# Mutating a minibinder against a DUF6869 protein

The target is a DUF6869 domain-containing protein from Verrucomicrobiae.

Target sequence: MDLPQPTVEELAASWLSGEDYTMSDGVFDAPEMAWQAILKIMQHALTDKQLALLAAGPLETLLAHHGVEFIDRIEAEAKRSPSFAHLLGGVWRREMDPALWQRVQTARGGKSW

Starting binder: MTALSRVLSRLFRRGRPITLEDVVDELEARNALDDVYVSDSRTSALVFTRDGAFARLPLERDADGTLRLPGGAEYDPETDRVEPP

Modelled complex:
Amino acid sequence: MDLPQPTVEELAASWLSGEDYTMSDGVFDAPEMAWQAILKIMQHALTDKQLALLAAGPLETLLAHHGVEFIDRIEAEAKRSPSFAHLLGGVWRREMDPALWQRVQTARGGKSW
Amino acid sequence: MTALSRVLSRLFRRGRPITLEDVVDELEARNALDDVYVSDSRTSALVFTRDGAFARLPLERDADGTLRLPGGAEYDPETDRVEPP
Repeated sequence: MDLPQPTVEELAASWLSGEDYTMSDGVFDAPEMAWQAILKIMQHALTDKQLALLAAGPLETLLAHHGVEFIDRIEAEAKRSPSFAHLLGGVWRREMDPALWQRVQTARGGKSW
Repeated sequence: MTALSRVLSRLFRRGRPITLEDVVDELEARNALDDVYVSDSRTSALVFTRDGAFARLPLERDADGTLRLPGGAEYDPETDRVEPP
């Protein structure tokens, strides 16, 4: 009945089921919801495919379009969560400016994959 | 040796421009393709194979919309990665 907008939990579950890999519209229009969904998804044991898709898809898109807004939180989460730091290894620079990209690389701490 | 390694090695040895479709078609011919995800900017794709491997491919778009690996992209067999130019 009242479901025109998914909750963070619904968005994460839809993504995990493999029915909607992109989150692209959510990242552009509702980046806070996309951020929370990424964090919710990371609470699950992910396959290598899911990790690659999460990194190269919504996380990279979030950084590419909203990175300045989220970089402090990304750094904090990578410090708190070795799994999140590892996830950052799947993010390519794209068109991120040098300062933002340097912070991403420092936060991941390891090699890209 | 994975199906992905075989396909990428074969296509890079040919010395001709490589399209995303070339990679997909070669994997499909081997019944090895699992999935393809093209990035929102269309500057890369993830290609997944049924044996659990994947590669991320740098892409550029030509005038007719064809997605191809940029000239100078190189395959590194030691890491199984395709490096952008």

Nothing here was measured in a laboratory: all structures and effects on binding are computed predictions.

## 1. R56->G

The binder's R56, on strand 3, lies against the target's A56 and W92 and forms a salt bridge with its E60. What happens when R56->G removes that side chain?

Predicted affinity is much lower, so the starting binder remains the best design so far. Glycine only grazes W92, and the binder's R81 loses its hydrogen bond to the backbone of target S112. Arginine probably suits this spot because its long stem packs while its charged tip reaches E60.

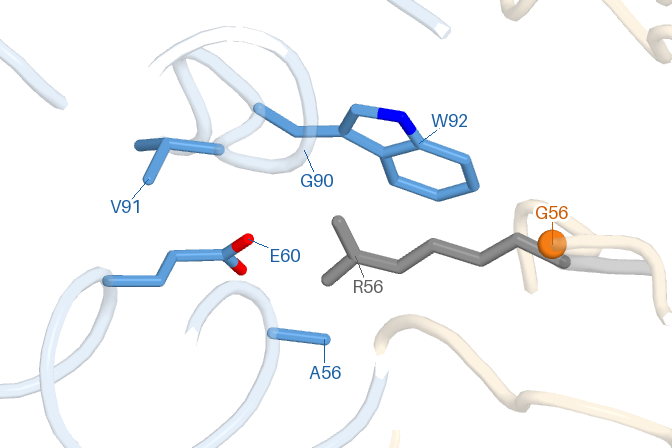
R56->G near target A56, E60 and W92, with the old side chain gray, the new residue orange and target residues blue. Dashes in these pictures mark polar contacts in a single prediction; the text follows the consensus of the predictions, so the two can differ.

## 2. D35->N + Y37->D + L46->M + F48->M

On binder strand 1, D35 pairs with target K49 and Y37 touches target L53. On strand 2, L46 and F48 cover the target's A52 and L53, with F48 also reaching K49. How does the binder take changes to all four?

The mutant is predicted to impair binding severely. It cannot be placed reliably on the target, so its contacts are unknown and no single mutation can be blamed.

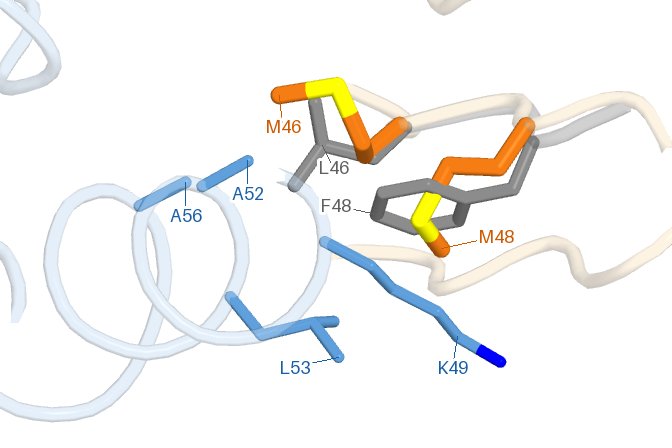
L46->M + F48->M, superimposed on the earlier design's pose, beside target K49, A52, L53 and A56.

## 3. Y37->N

What if only the binder's Y37 changes, trading the ring that rests on target L53 for a small, neutral amide?

This is predicted to improve binding, and the mutant becomes the best design so far. N37 rests on L53 as the tyrosine did, so the contacts do not explain the gain.

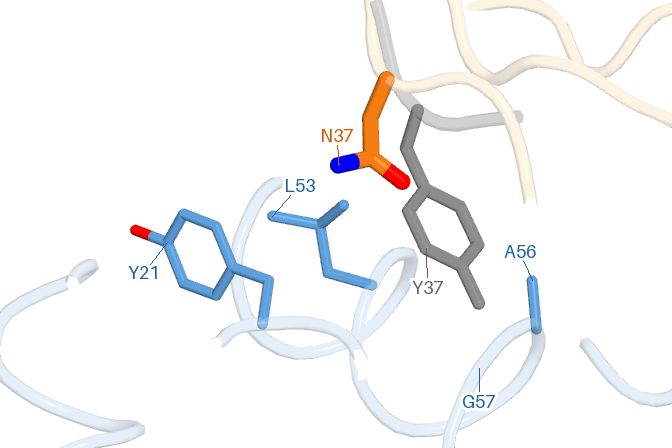
Y37->N among target Y21, L53, A56 and G57.

## 4. N37->Y + S41->D + A55->V + R81->K

The binder's N37 touches target L53, its loop residue S41 brushes target R94, its A55 has no lasting contact, and its R81 leans on target W113. What comes of restoring the tyrosine while changing the other three?

The mutant comes out ahead in the prediction, and all four mutations are carried forward. Y37 now lies against the target's Y21, T22, L53, A56 and G57 and hydrogen-bonds to T22. D41 forms a salt bridge with R94, V55 stays out of contact, and K81 only skims target S112 and W113.

The binder's unchanged D40 also engages, touching target F28, hydrogen-bonding to H65 and pairing with R94. A better-seated loop and tyrosine may explain the gain, but no mutation can be credited alone.

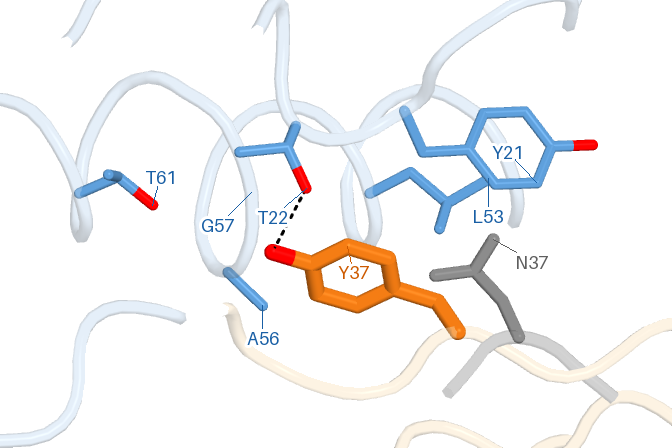
N37->Y with target Y21, T22, L53, A56, G57 and T61.

## 5. T43->N + F48->I + R56->K + K81->E

The binder's T43 and K81 have little or no contact, while its F48 covers target K49, A52 and L53. Its R56 meets target A56, E60 and W92 and now hydrogen-bonds to the G90 backbone. How does a mutant fare that keeps position 48 hydrophobic and 56 positive?

It is predicted to be strongly deleterious, and no dependable bound arrangement emerges. Isoleucine lacks the flat ring and lysine the broad guanidinium group, so shape may matter, although the other mutations could contribute.

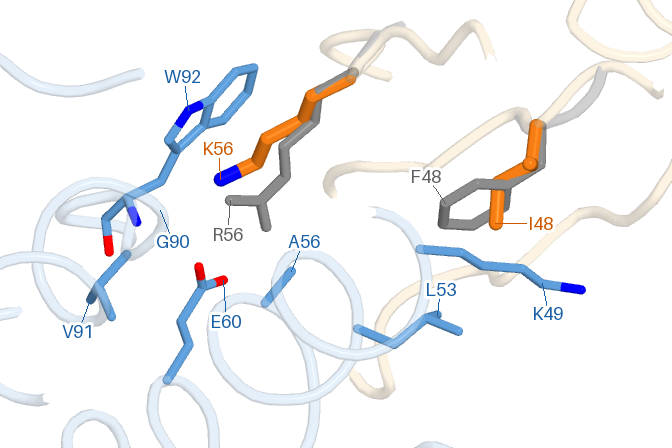
F48->I + R56->K, overlaid on the earlier design's pose, near target K49, L53, E60 and W92.

## 6. L46->Y

The binder's L46 sits against A52, L53 and A56 on a target helix. What does a tyrosine do there?

It is predicted to destabilize the complex greatly. Y46 touches the same residues, but the surroundings adjust: binder D35 stops packing against target K49, and binder D40 leaves target F28 and H65 for T22. The larger ring probably fits poorly against the helix and displaces other contacts.

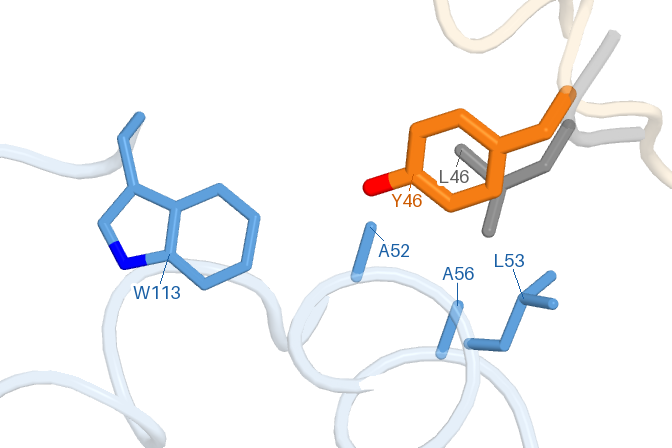
L46->Y facing target A52, L53, A56 and W113.

## 7. F48->E

The binder's F48 lies across the target's nonpolar A52 and L53 and its positive K49. What follows from putting a negative charge here?

Predicted affinity falls sharply. E48 forms a salt bridge with K49 but gives up A52 and L53. The binder shifts, and its D34 and D35 lose their own bridges to K49. The new charge seems to compete for a lysine that already has partners, at the cost of hydrophobic packing.

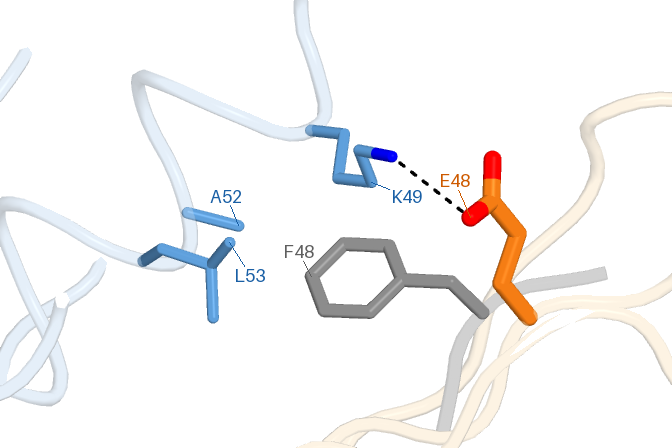
F48->E beside target K49, A52 and L53.

## 8. D40->E + S44->V + R56->G + L57->F

Binder D40 contacts the target's F28, H65 and R94. Binder S44 and R56 press on target W92, which L57 just reaches. What is the effect of replacing them together?

The mutant comes out far behind in the prediction. E40 moves to target S24, V44 merely brushes target E60, and G56 and F57 hardly meet W92. R56->G was already costly alone and may account for much of this.

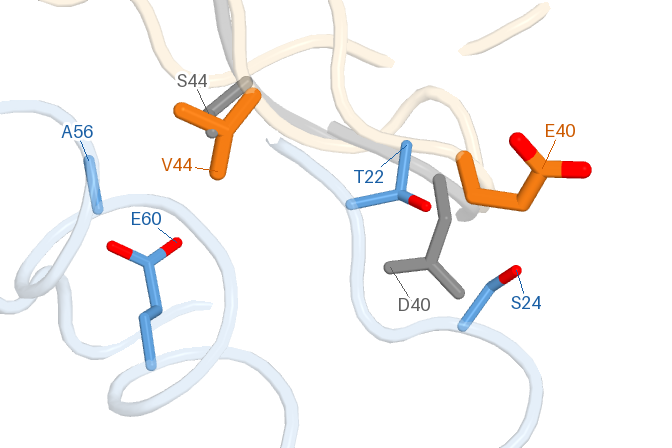
D40->E + S44->V near target T22, S24, A56 and E60, with the old binder overlaid on the new pose.

## 9. L46->F + F48->A + R56->Q + K81->R

The binder's L46 and F48 cover the target helix around L53, its R56 pairs with target E60, and its K81 skims target W113. What if the ring moves from 48 to 46, position 56 loses its charge and 81 returns to arginine?

Binding is predicted to be heavily impaired. The binder adopts a different pose in which none of the new residues holds a steady contact. Altering several central side chains at once probably leaves too little to anchor it.

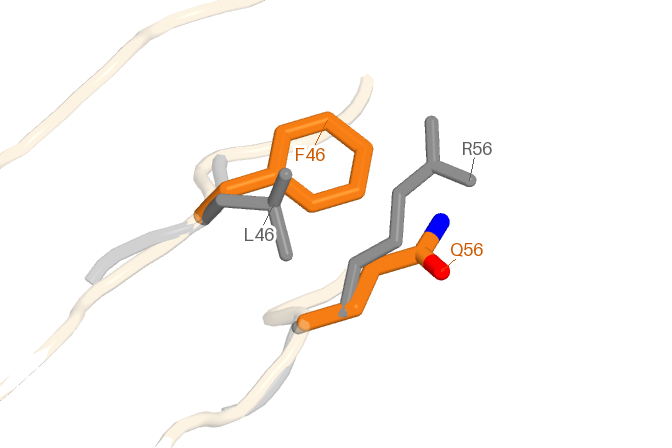
L46->F + R56->Q, with the old binder superimposed on the new pose and no target residue near enough to draw.

## 10. D41->F

The binder's D41 forms a salt bridge with target R94. How does an aromatic ring compare in this loop?

Predicted affinity is lower. F41 settles on target F28 instead, while binder D40 loses its hydrogen bond to target H65 and binder Y37 comes off target Y21. The new hydrophobic contact apparently does not repay the disturbance.

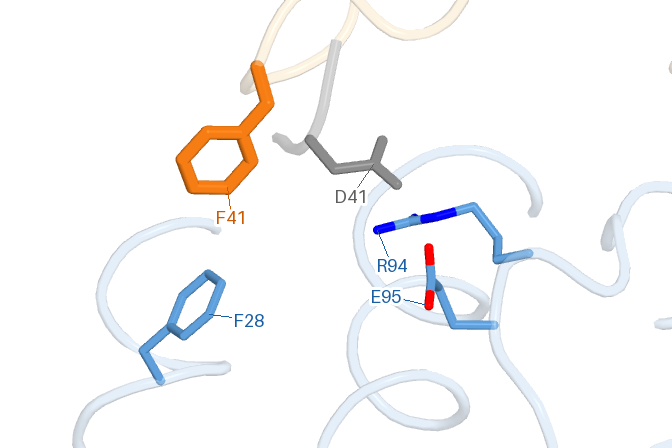
D41->F near target F28, R94 and E95.

## 11. Y37->M + D40->Y + F48->D + F54->R

The binder's Y37 and F48 share target L53, its F54 touches target A52 and W113, and its D40 pairs with target R94. What happens when those rings are replaced and a new one enters the loop?

The combination is predicted to be highly deleterious. The binder shifts, and Y40 finds a patch including target M23, V27 and P58. M37 touches target K49 and L53, R54 leans on K49, and D48 scarcely reaches it. Placing charges over the nonpolar helix face is a plausible cause, though these mutations are not separated.

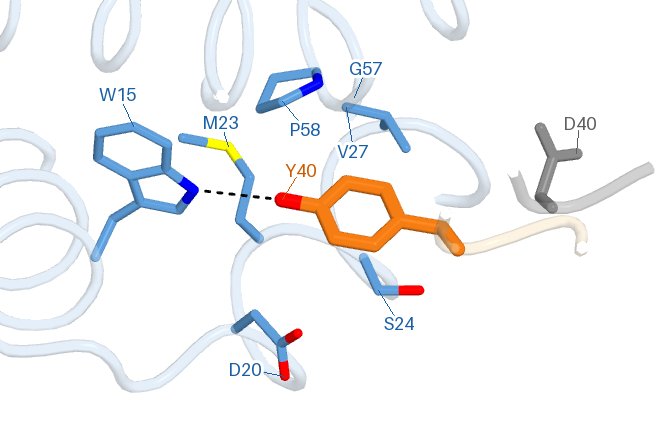
D40->Y among target D20, M23, S24, V27, G57 and P58.

## 12. R30->E

R30, on the binder's second helix, has no persistent contact with the target. Does reversing its charge matter?

The mutation is predicted to be neutral and is not kept. E30 makes no lasting contact either, which probably explains the indifference.

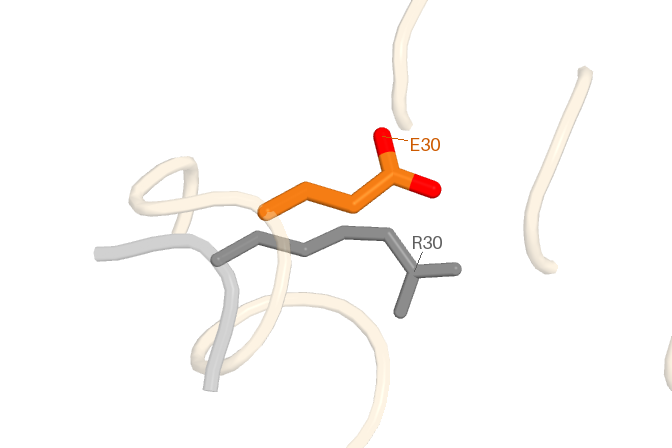
R30->E, with no target residue close enough to show.

## 13. D35->W

The binder's D35 nestles against the target's Y21 and K49, with a hydrogen bond to the former and a salt bridge to the latter. What would tryptophan make of this site?

The model predicts a large loss of affinity. W35 lies against target Y21 and L53 but makes neither polar interaction. Binder Y37, F48 and F54 also lose their packing on target Y21, A52 and W113, respectively. A small acid seems to satisfy this site without crowding its neighbours.

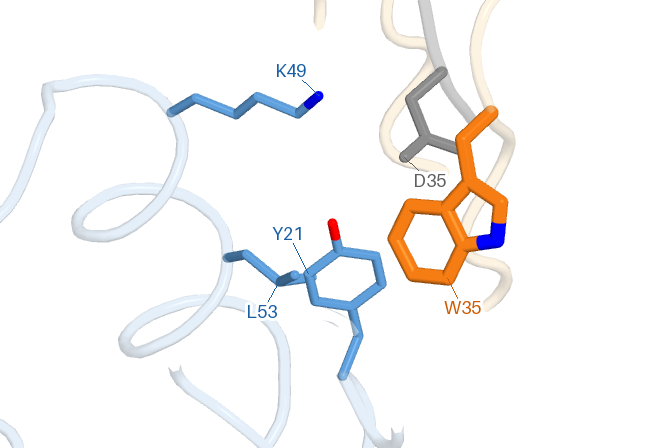
D35->W beside target Y21, K49 and L53.

## 14. D41->Q

What if the binder's D41, paired with target R94, becomes a polar but uncharged glutamine?

Predicted affinity is about the same, and the best design so far keeps D41. Q41 only brushes target H65 and R94, so the salt bridge at this position appears dispensable.

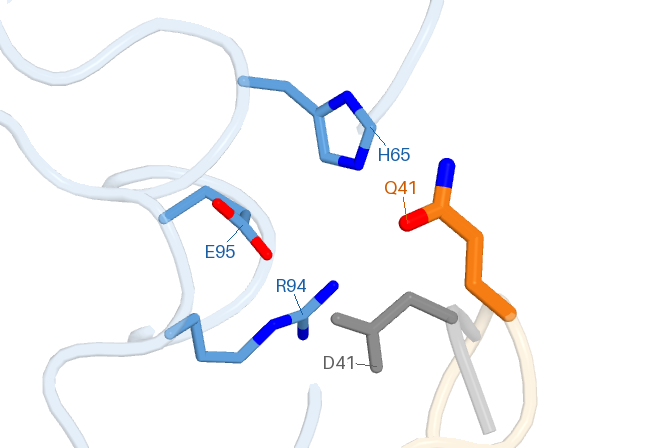
D41->Q near target H65, R94 and E95.

## 15. D34->E + F48->W + R56->H + L57->Y

Binder D34 pairs with target K49, and binder F48 covers K49, A52 and L53. Binder R56 spans target E60 and W92, with L57 at the edge of W92. How do a longer acid, a larger ring, a histidine and a tyrosine fare in their places?

They are predicted to destabilize the complex severely, leaving no trustworthy pose to inspect. Histidine is shorter than arginine and mostly uncharged, and tryptophan may crowd the helix, but both explanations are conjecture.

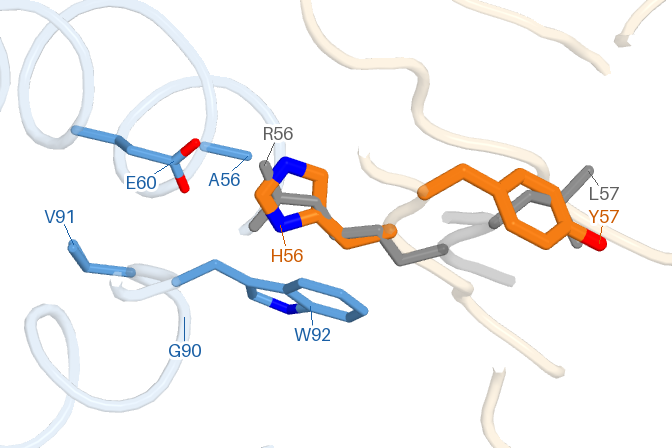
R56->H + L57->Y with target A56, E60, G90, V91 and W92.

## 16. D35->A + D40->E + L46->F + F48->V

The binder's D35 and D40 pair with target K49 and R94, respectively, while its L46 and F48 share target A52 and L53. What does resizing all four do?

In the prediction, this mutant finishes far behind. The binder shifts, A35 loses contact and V48 barely reaches K49, although F46 keeps leucine's partners. E40 hydrogen-bonds to target S24 but sits near the negative target D25. Lost packing and charge repulsion could both contribute.

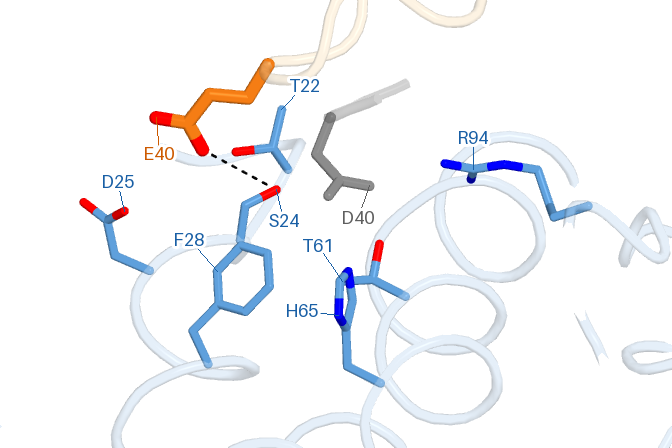
D40->E with target S24, D25, F28, H65 and R94.

## 17. P17->A + D41->R + V55->I + L57->Y

The binder's P17 and V55 have no steady contacts, its L57 grazes target W92, and its D41 pairs with target R94. What results when these mutations include a charge reversal at 41?

Predicted affinity is far lower. R41 only skims target F28, H65, R94 and E95, while contacts at the other positions are unchanged. Since glutamine is tolerated at 41, a positive charge beside R94 is a likelier cause than the missing salt bridge, though the other mutations may matter too.

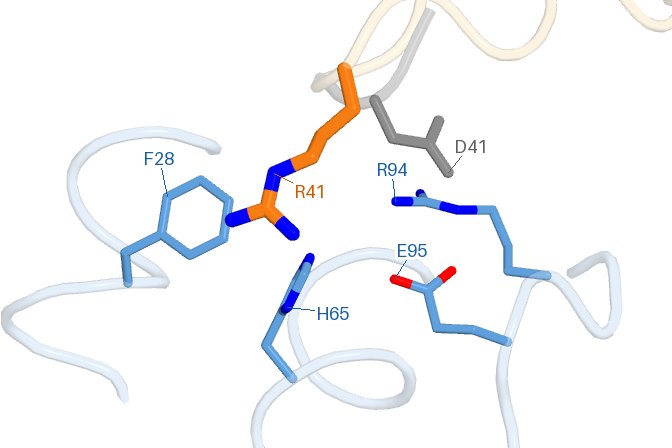
D41->R near target F28, H65, R94 and E95.

## 18. L46->F + L57->V + L67->F + E83->V

Binder L46 rests on target A52, L53 and A56, binder L57 brushes target W92, and binder L67 and E83 make no lasting contact. How does this set of hydrophobic replacements fare?

It is predicted to impair binding greatly. F46 keeps the same partners, but binder D40 abandons target F28, H65 and R94 for T22 and S24, and binder R56 ends up near the like-charged R94. The resemblance to L46->Y suggests that a ring at 46 is too bulky, although this mutant does not isolate it.

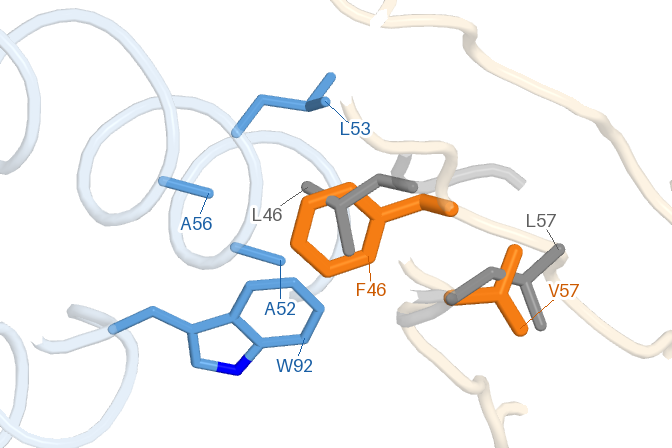
L46->F + L57->V beside target A52, L53, A56 and W92.

## The overall best design and what the target wants

The best design is mutant 4: MTALSRVLSRLFRRGRPITLEDVVDELEARNALDDVYVSDDRTSALVFTRDGAFVRLPLERDADGTLRLPGGAEYDPETDKVEPP

It differs from the start by S41->D + A55->V + R81->K, since position 37 returns to tyrosine. Its predicted affinity is much higher than the starting binder's, and its interface is modelled with confidence.

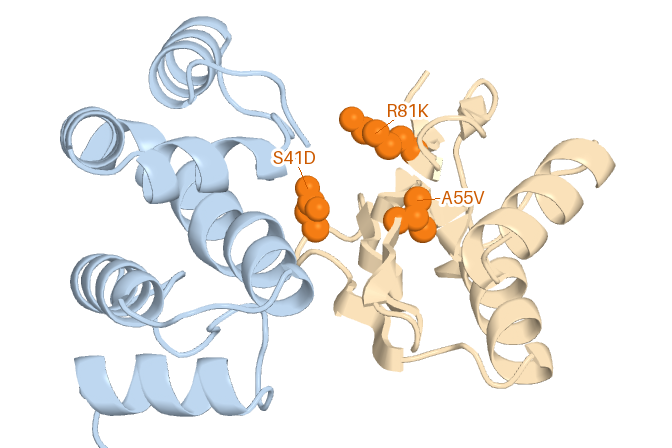
The whole final complex, with the target pale blue, the binder pale orange and side chains that differ from the start as orange spheres.

The predictions favor a closely fitted hydrophobic centre over the target's A52, L53 and A56, with leucine at binder position 46 and phenylalanine at 48. Binder F54 extends it toward target W113, and binder Y37 toward target Y21 and T22, although asparagine at 37 does better in the starting background. At binder position 56 they favor arginine, which reaches target E60 and the G90 backbone and joins binder S44 and P58 against target W92.

Around that centre, they favor short acids: binder D34 and D35 by target K49, and binder D40 by target H65 and R94. Binder position 41 accepts aspartate or glutamine.

They argue against removing the side chain at 56, or placing a ring at 46, an acid at 48, tryptophan at 35 or phenylalanine at 41. A longer side chain at 40 and a positive charge at 41 also look unfavorable, though that evidence comes only from combined mutations.